# Nanobody variants against a DUF2969 domain-containing protein

The target was a DUF2969 domain-containing protein from Enterococcaceae, possibly one domain of a longer chain. The binder was a 115-residue nanobody (VHH).

Target sequence: MKKNKDIEVRIEETKKTISGSTYDVTELYIGKKKIGEVLAYGPKEFQSFMDNEELGASKSLDLAIESIIRQWNLHE

Starting nanobody: QLQLVESGGGLVQAGGSMRLSCAASRNVAYMLVGWHRQAPGKQRELVAKILGSNIDYADSVKGRFTISRDNTKNTVYLQMNSLKVEDTAVYYCAAYDFARLEDYWGQGTQVTVSS

Predicted starting complex, target first:
């Protein structure tokens, strides 16, 4: 196992109510900085957001999180 | 900038059917898109909304109205069946962009249901 950088992404789960419906939201942080979020809107429907832009839809939470981390790494 | 244009409204007899269309100027597949209506002297109310496969209706229209979308045309539809006089209103298409935290509204289309 090789770890030459200890950047840990912290995950916070919350909810957002829009037009009377409640959606699960997964927020991603590095330290105090929110780097993105995932909106869950169905069992296999997850939308990733970063910097006020959509990144794309995914069929699982894990894939949605990976898309944010991948995009973050491209800008670092 | 997103433009929404409603169409398909008009005059219809009670018990009849009508289909509204909401054409978007760009991709709305990730947005919460809904139909709202405002009858004279009343506040605007949500009628139906769609986000991905997640669909919800106001109790007053359940079983009579169906919302759907065609993402290849950036268009959301409202099929209205078994229309009642109390469905008379201006119908608005609205989209909420989770990425920008912004609402967008169309100009509205009049639906008039005569007895």
């Amino acid at each position: 196992m090789k770890k030459n950088k200890d950047i840990e992404v912290r995950i916070e789960e919350t909810k957002k109510t829009i037009s009377g419906s409640t959606y699960d939201v997964t927020e991603l942080y590095i330290g105090k900085k929110k780097i993105g979020e995932v909106l869950a809107y169905g069992p296999k429907e997850f939308q990733s957001f970063m910097d006020n832009e959509e990144l794309g839809a995914s069929k699982s939470l894990d894939l949605a999180i990976e898309s944010i981390i991948r995009q973050w790494n491209l800008h670092e | 900038q997103l433009q929404l244009v409603e169409s398909g409204g008009g005059l219809v007899q009670a018990g009849g059917s009508m289909r509204l269309s909401c054409a978007a100027s760009r991709n709305v597949a990730y947005m919460l898109v809904g139909w709202h209506r405002q009858a004279p002297g009343k506040q605007r109310e949500l009628v139906a909304k769609i986000l991905g496969s997640n669909i919800d209706y106001a109790d007053s229209v359940k079983g009579r109205f169906t919302i759907s979308r065609d993402n290849t045309k950036n268009t959301v539809y409202l099929q209205m069946n078994s229309l009642k006089v109390e469905d008379t209103a201006v119908y608005y298409c609205a989209a909420y962009d989770f990425a920008r935290l912004e609402d967008y509204w169309g100009q509205g289309t009049q639906v008039t249901v005569s007895s």

The site lay mostly on the target's strands, where nonpolar and aromatic residues (I18, Y23, L39, Y41, F49) sat alongside charged and polar ones (K16, S21, E37, E45, Q47, E53, E54). Target loops contributed S19, G20 and N52.

All structures and binding outcomes here were computed predictions, and none was measured. Each round was compared with the parent, the best design up to that point. Changes were always to the binder, which is numbered sequentially rather than by an antibody scheme.

## Round 1: F98Y/R100K

In CDR3, F98 rested against target I18, L39 and F49, while R100 only grazed target N52. The prediction flagged F98Y/R100K for a loss of affinity. The variant could not be placed reliably, and the parent stayed. A tyrosine hydroxyl may have been unwelcome among nonpolar side chains, but the two changes were not separated.

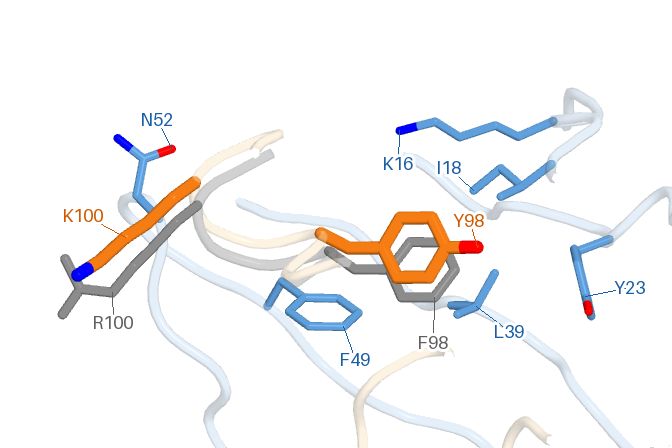
F98Y/R100K laid onto the parent's pose, with old side chains in gray, new ones in orange and target K16, I18, Y23, L39, F49 and N52 in blue. Throughout, dashed lines are the polar contacts of just the one model drawn; the text counts only contacts that most of the models share.

## Round 2: L32I/L101S

L32 in CDR1 lay against target I18, and L101 in CDR3 brushed target K16. In a word, predicted binding for L32I/L101S was better, and it became the parent. I32 reached target Y23 as well as I18, while binder L51 lost its contact with Y23. S101 still scarcely met K16. Removing a little-used hydrophobic side chain beside a charge may have helped, though this round isolated neither change.

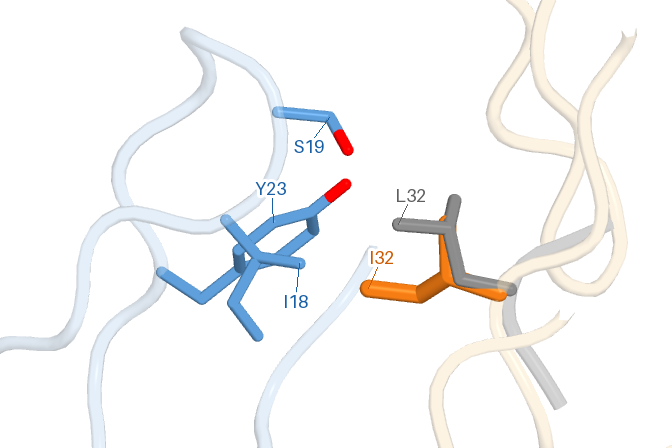
L32I beside target I18, S19 and Y23.

## Round 3: A99Y/S101Y

Two small CDR3 residues became tyrosines: A99, which sat against target F49, N52 and E53, and S101, at the edge of target K16. For this variant, predicted binding deteriorated sharply, and the parent was kept. No dependable pose emerged. Crowding at the closely seated position 99 seemed a likely cause, although Y101 could have contributed.

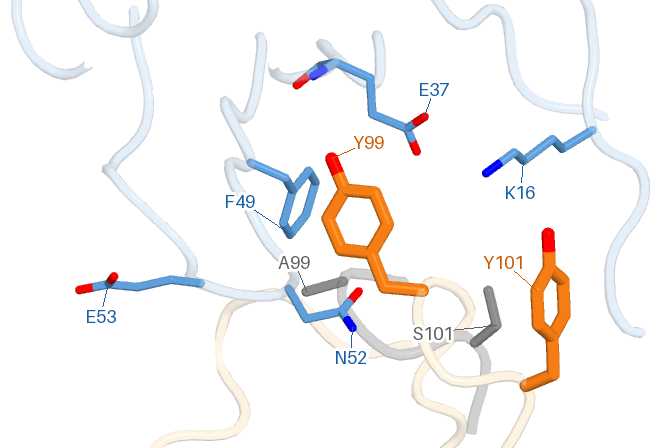
A99Y/S101Y with target K16, E37, F49, N52 and E53.

## Round 4: Y30R/D56H

Y30 in CDR1 lay across target Q47, F49 and E54, and D56 in CDR2 hydrogen-bonded to target S21. Here the changes lowered predicted binding and were dropped.

R30 only skimmed E54, and H56 found no steady partner. The nanobody shifted, bringing its I32, H36 and K49 to target Y41, S19 and Y23, respectively. Binder K49 left target S19 and S21, and the backbone of binder S53 lost its bond to target E45. The new contacts apparently did not repay the lost ring packing and hydrogen bonds.

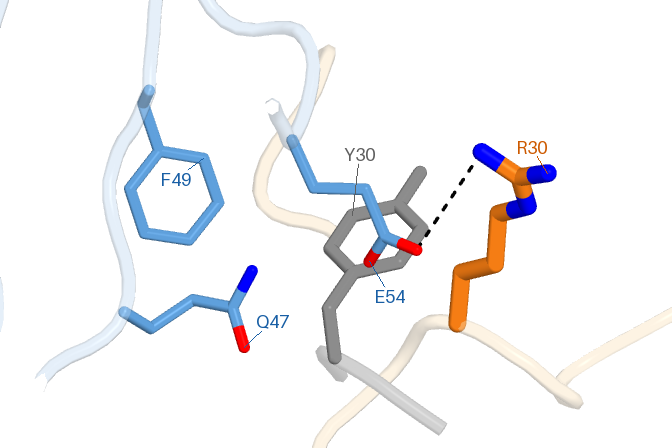
Y30R with target Q47, F49 and E54.

## Round 5: K49H/S53R

In CDR2, K49 touched target S19 and hydrogen-bonded to S21, while S53 bonded to target E45 through both backbone and side chain. In the K49H/S53R variant, the binder's modelled hold was far weaker, so the parent stood. No reliable complex was found. Histidine may have lacked lysine's reach, and arginine, despite a charge suited to E45, may have been too long for serine's place.

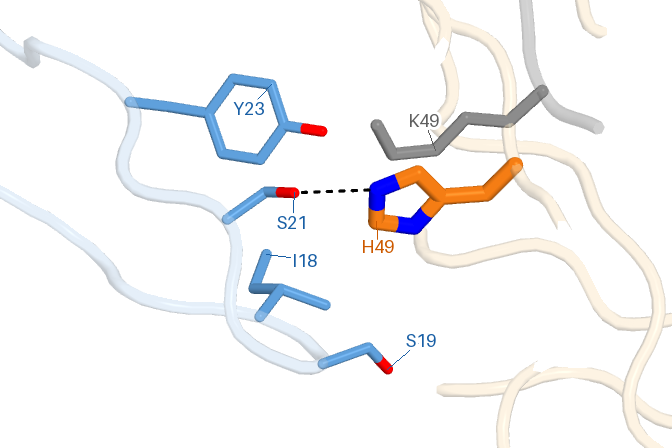
K49H with target I18, S19, S21 and Y23.

## Round 6: D56T/A99L

Binder D56 had bonded to target S21, and binder A99 had nestled against target F49, N52 and E53. This pair was flagged for a large predicted affinity loss and set aside. Its position on the target was uncertain. Either a lost hydrogen bond or leucine's added bulk could have been responsible.

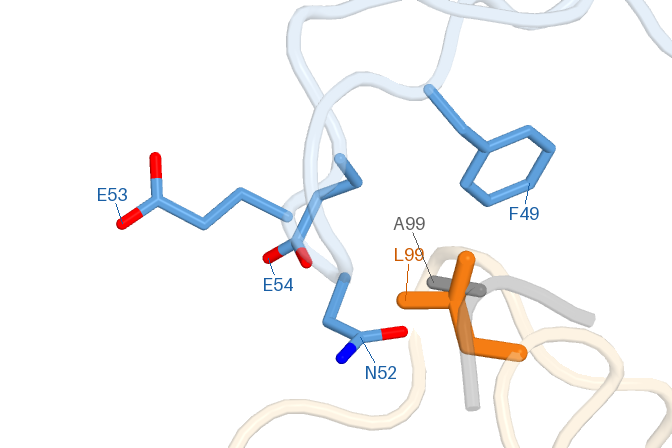
A99L with target F49, N52, E53 and E54.

## Round 7: D56N/S101E

This round removed the charge from D56, the partner of target S21, and put one at S101, which had only brushed target K16. The one-word summary of the prediction was neutral, and the parent remained. E101 formed a salt bridge with K16, and binder K49 gained a bond to the backbone of target I18, but N56 hardly reached S21. Gains and losses may have cancelled, or these contacts may each have been worth little.

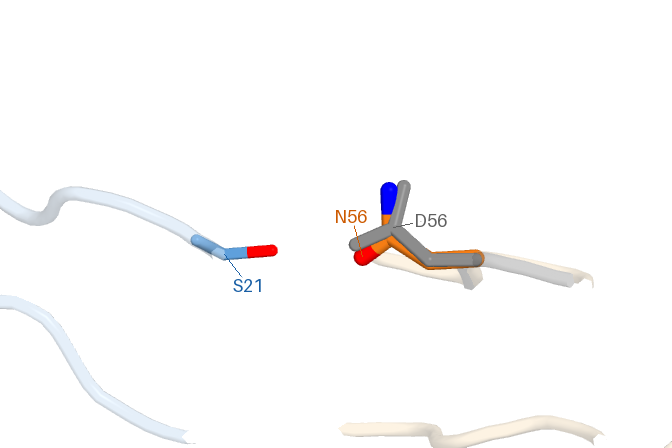
D56N beside target S21.

## Round 8: A99L

Leucine alone replaced A99, whose methyl group had sat among target F49, N52 and E53. For A99L, binding was expected to deteriorate severely, and the change was not kept. Again there was no trustworthy pose. This change was therefore enough to produce a loss like that of round 6 without D56T, probably because the space was too tight for leucine.

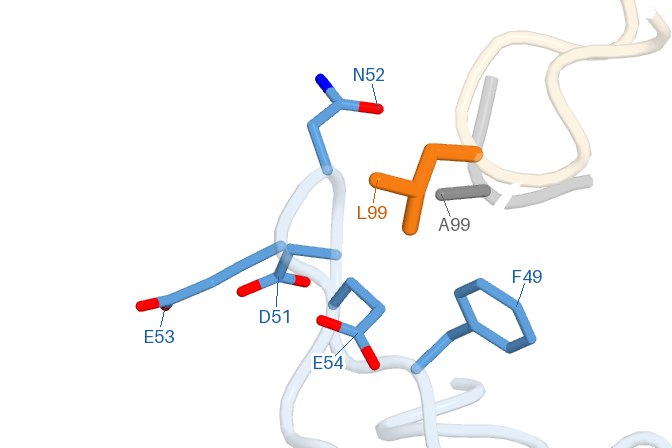
A99L with target F49, D51, N52, E53 and E54.

## Round 9: L51V/G52A

In CDR2, L51 leaned on target Y41, and G52 lightly touched target Y41 and E45. Here L51V/G52A greatly lowered computed binding, leaving the parent in place.

The pose moved. V51 met target Y41 and F49, A52 also met F49, and binder N54 bonded to target E45. However, binder K49 lost its packing against target S19, and D56 its bond to target S21. Valine's branching or the loss of glycine's backbone freedom may have reseated the loop unfavorably.

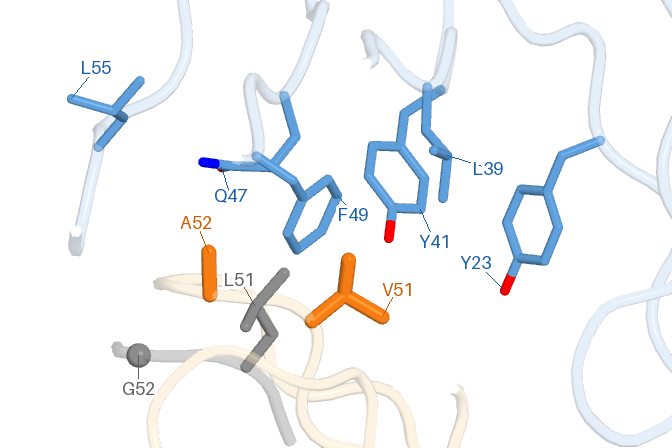
L51V/G52A, with the old binder laid onto the new pose, near target Y23, L39, Y41, Q47 and F49.

## Round 10: F98R

In this parent, the F98 ring contacted target K16, V25, E37, L39 and F49. With F98R, the predicted grip on the target was much weaker, and phenylalanine stayed. The variant had no well-defined pose. Although E37 offered an opposite charge, arginine probably could not replace a ring against the nonpolar part of this patch.

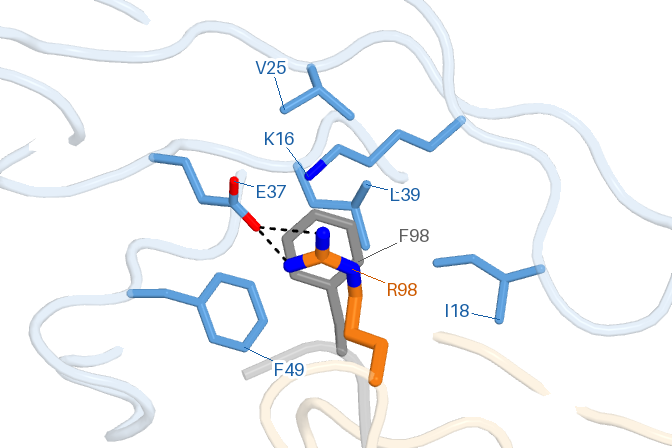
F98R with target K16, I18, V25, E37, L39 and F49.

## Round 11: L51T/R100K

Binder L51 had rested on target Y41, and binder R100 on target N52. The flag on L51T/R100K was a predicted affinity gain, and it became the parent.

T51 kept the Y41 contact and both touched and hydrogen-bonded to target Y23, while K100 bonded to the backbone of N52. The binder also gained bonds from its Y30 backbone to Y41 and from N54 to target E45, and its Y96 met target K16. Binder D56 lost its bond to target S21. Threonine's mix of methyl and hydroxyl plausibly suited the neighboring tyrosines, but its share could not be separated from lysine's.

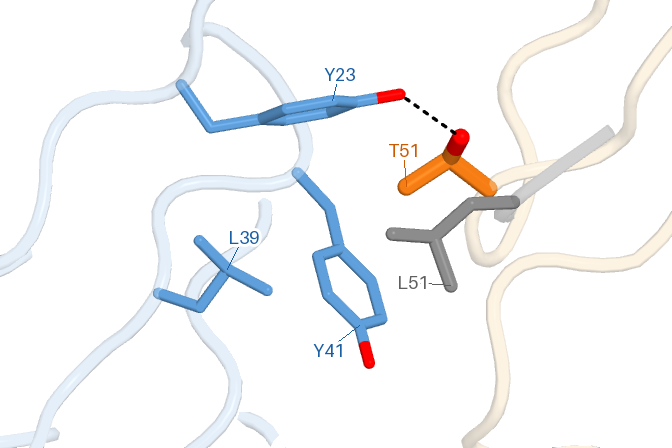
L51T with target Y23, L39 and Y41.

## Round 12: F98L

F98, still against target K16, V25, E37, L39 and F49, became a smaller nonpolar residue. Put briefly, the prediction for F98L was far worse, and it was rejected.

L98 contacted target K16, I18, Y23 and L39, with a backbone bond to K16, but no longer reached V25, E37 or F49. Binder K100 gained packing on target N52, while binder K49, Y96 and A99 lost contacts with target S19, K16 and E53, respectively. Hydrophobicity alone seemed insufficient without the ring's size and flat shape.

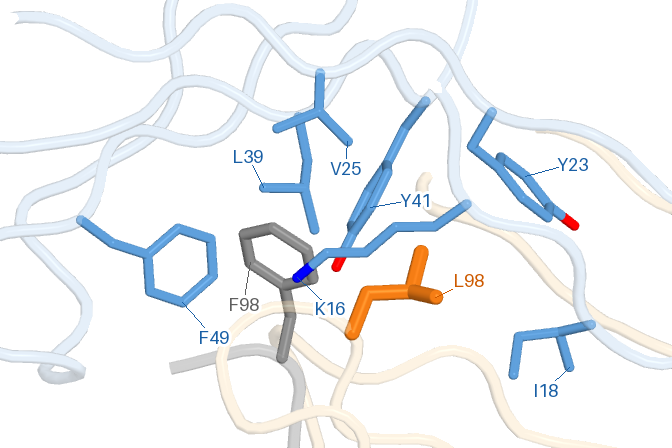
F98L with target K16, I18, Y23, V25, L39 and F49.

## Round 13: K49Y

Binder K49 lay along target S19 and hydrogen-bonded to its backbone and to S21. For the K49Y variant, modelled binding fell steeply, so lysine was retained. No convincing placement was obtained. A rigid ring probably could not reproduce the bonds made by a flexible chain ending in an amine, an explanation that would also fit histidine in round 5.

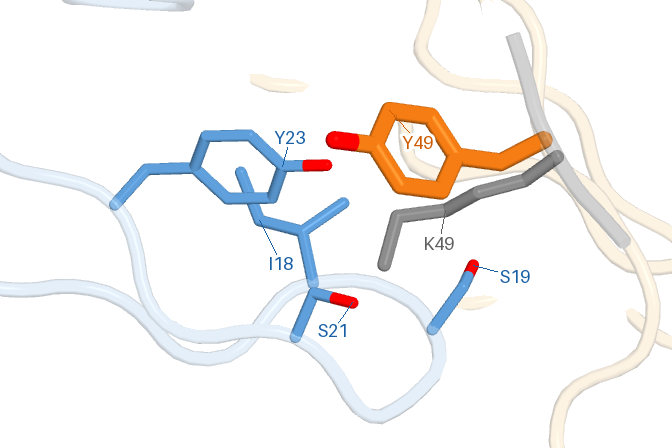
K49Y with target I18, S19, S21 and Y23.

## Round 14: S53R/F98K

Positive charges replaced S53, the partner of target E45, and F98, which covered the patch around target L39 and F49. Here the pair cut predicted binding heavily and was discarded. The pose was unresolved. Lysine at 98 fitted the pattern of losses whenever phenylalanine was removed, but S53R was never tested alone, so its own cost remained unknown.

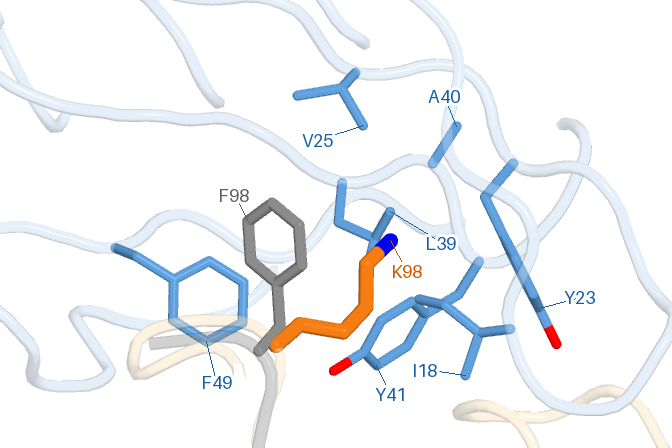
F98K laid onto the parent's pose, near target I18, Y23, V25, L39, Y41 and F49.

## Round 15: A99V

A99, against target F49, N52 and E53, was enlarged to valine. In this variant, the binder's computed hold was far weaker, and alanine stayed. V99 kept F49 and N52 but lost E53. Binder K49 and K100 lost their bonds to the target backbone, and binder Y96 left target K16. Even modest extra bulk seemed to disturb seating across the interface.

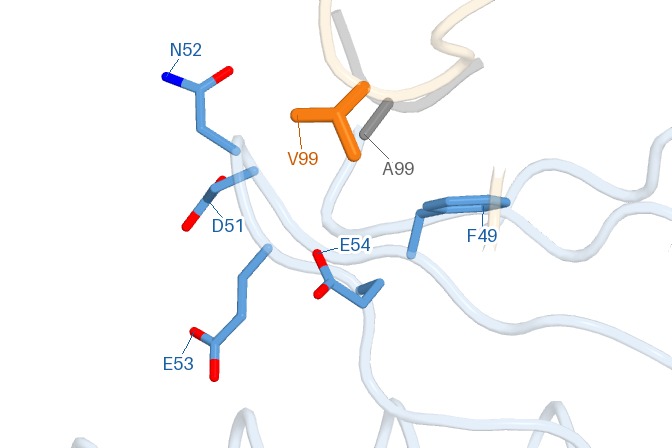
A99V with target F49, D51, N52, E53 and E54.

## Round 16: Y30F/I32L

In CDR1, Y30 lay on target Q47, F49 and E54 and bonded through its backbone to Y41, while I32 touched target I18 and Y23. The prediction flagged Y30F/I32L as making little difference to affinity, and the parent was unchanged.

F30 preserved tyrosine's contacts, and L32 added target S19. Binder F98 exchanged target K16 and V25 for Y23 and Y41, and Y96 also lost K16. The changes could have been individually neutral or could have offset each other.

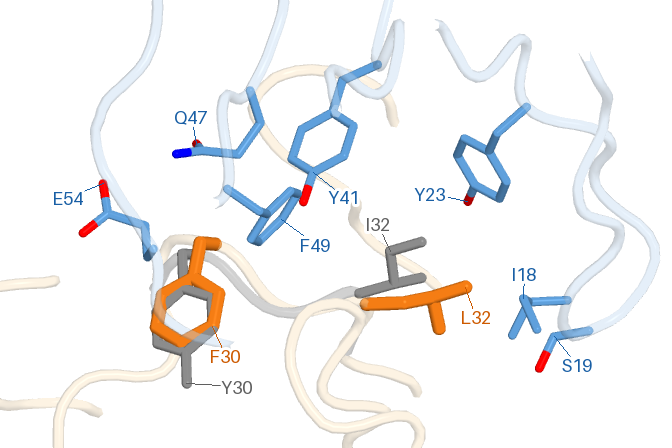
Y30F/I32L with target I18, S19, Y23, Y41, Q47, F49 and E54.

## Round 17: I32L

Only I32, the neighbor of target I18 and Y23, was changed, restoring the starting leucine. In a word, predicted binding was better, and the change was kept. L32 touched target I18, S19 and Y23. Binder F98 gave up target K16 and V25 for I18, Y23 and Y41, and Y96 lost K16.

Leucine's shape may have let F98 settle among the target's aromatic residues. Comparison with round 16 suggested that Y30F had cancelled this benefit, although the contacts did not explain why the hydroxyl mattered. The result also pointed to L101S as the useful change in round 2, albeit in a different parent.

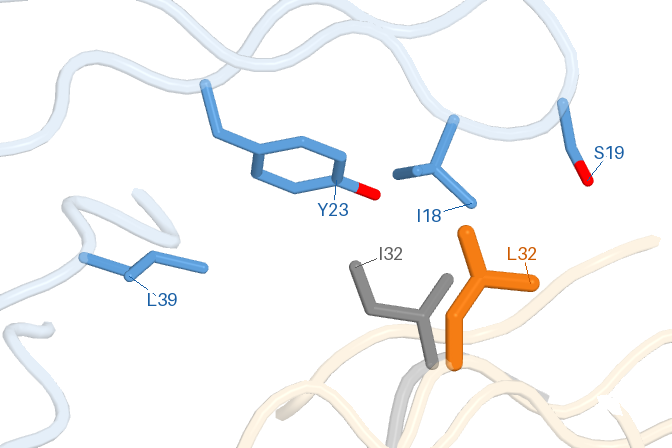
I32L with target I18, S19, Y23 and L39.

## The resulting design: L51T/R100K/L101S

The round 17 variant was the best overall. It differed from the start by L51T/R100K/L101S, and its predicted binding was far better, with a confidently modelled interface.

Final nanobody: QLQLVESGGGLVQAGGSMRLSCAASRNVAYMLVGWHRQAPGKQRELVAKITGSNIDYADSVKGRFTISRDNTKNTVYLQMNSLKVEDTAVYYCAAYDFAKSEDYWGQGTQVTVSS

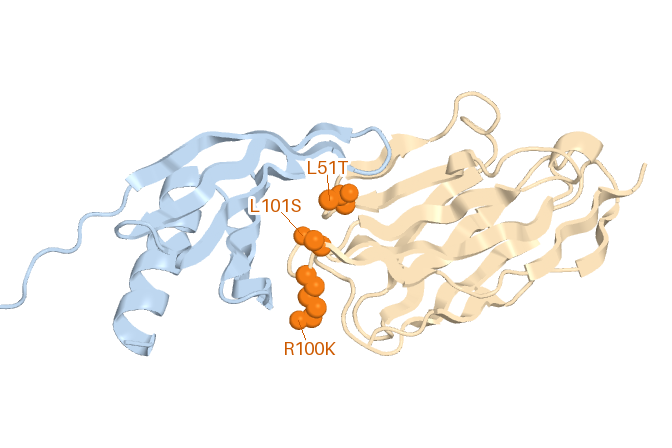
The whole final complex, with the target in pale blue, the binder in pale orange and the side chains that differ from the start as orange spheres.

## What this target wants from a binder

The predictions favored a closely fitted nonpolar core in CDR3. Phenylalanine at binder position 98 covered target I18, Y23, L39, Y41 and F49, and alanine at 99 fitted against target F49, N52 and E53. Every variant that replaced F98 or enlarged A99 ranked lower. Around this core, the preferred binder had Y96 on target I18, leucine rather than isoleucine at 32, and tyrosine at 30 across target Q47, F49 and E54.

In CDR2, the predictions favored well-placed hydrogen bonds, most clearly from lysine at 49 to target S19 and S21. The best design also paired T51 with target Y23, S53 with target E45 and N54 with the backbone of target Y41, and it kept glycine at 52. In CDR3, its K100 bonded to the backbone of target N52. Support for binder T51, G52, S53, K100 and S101 came only from paired changes and was less certain.

The predictions argued against added bulk at 99, a charged or smaller side chain at 98, and a ring at 49. Matching charges offered no evident shortcut: variants with new arginines or lysines near the target's glutamates ranked lower, and the one that added a salt bridge to target K16 showed no net predicted gain.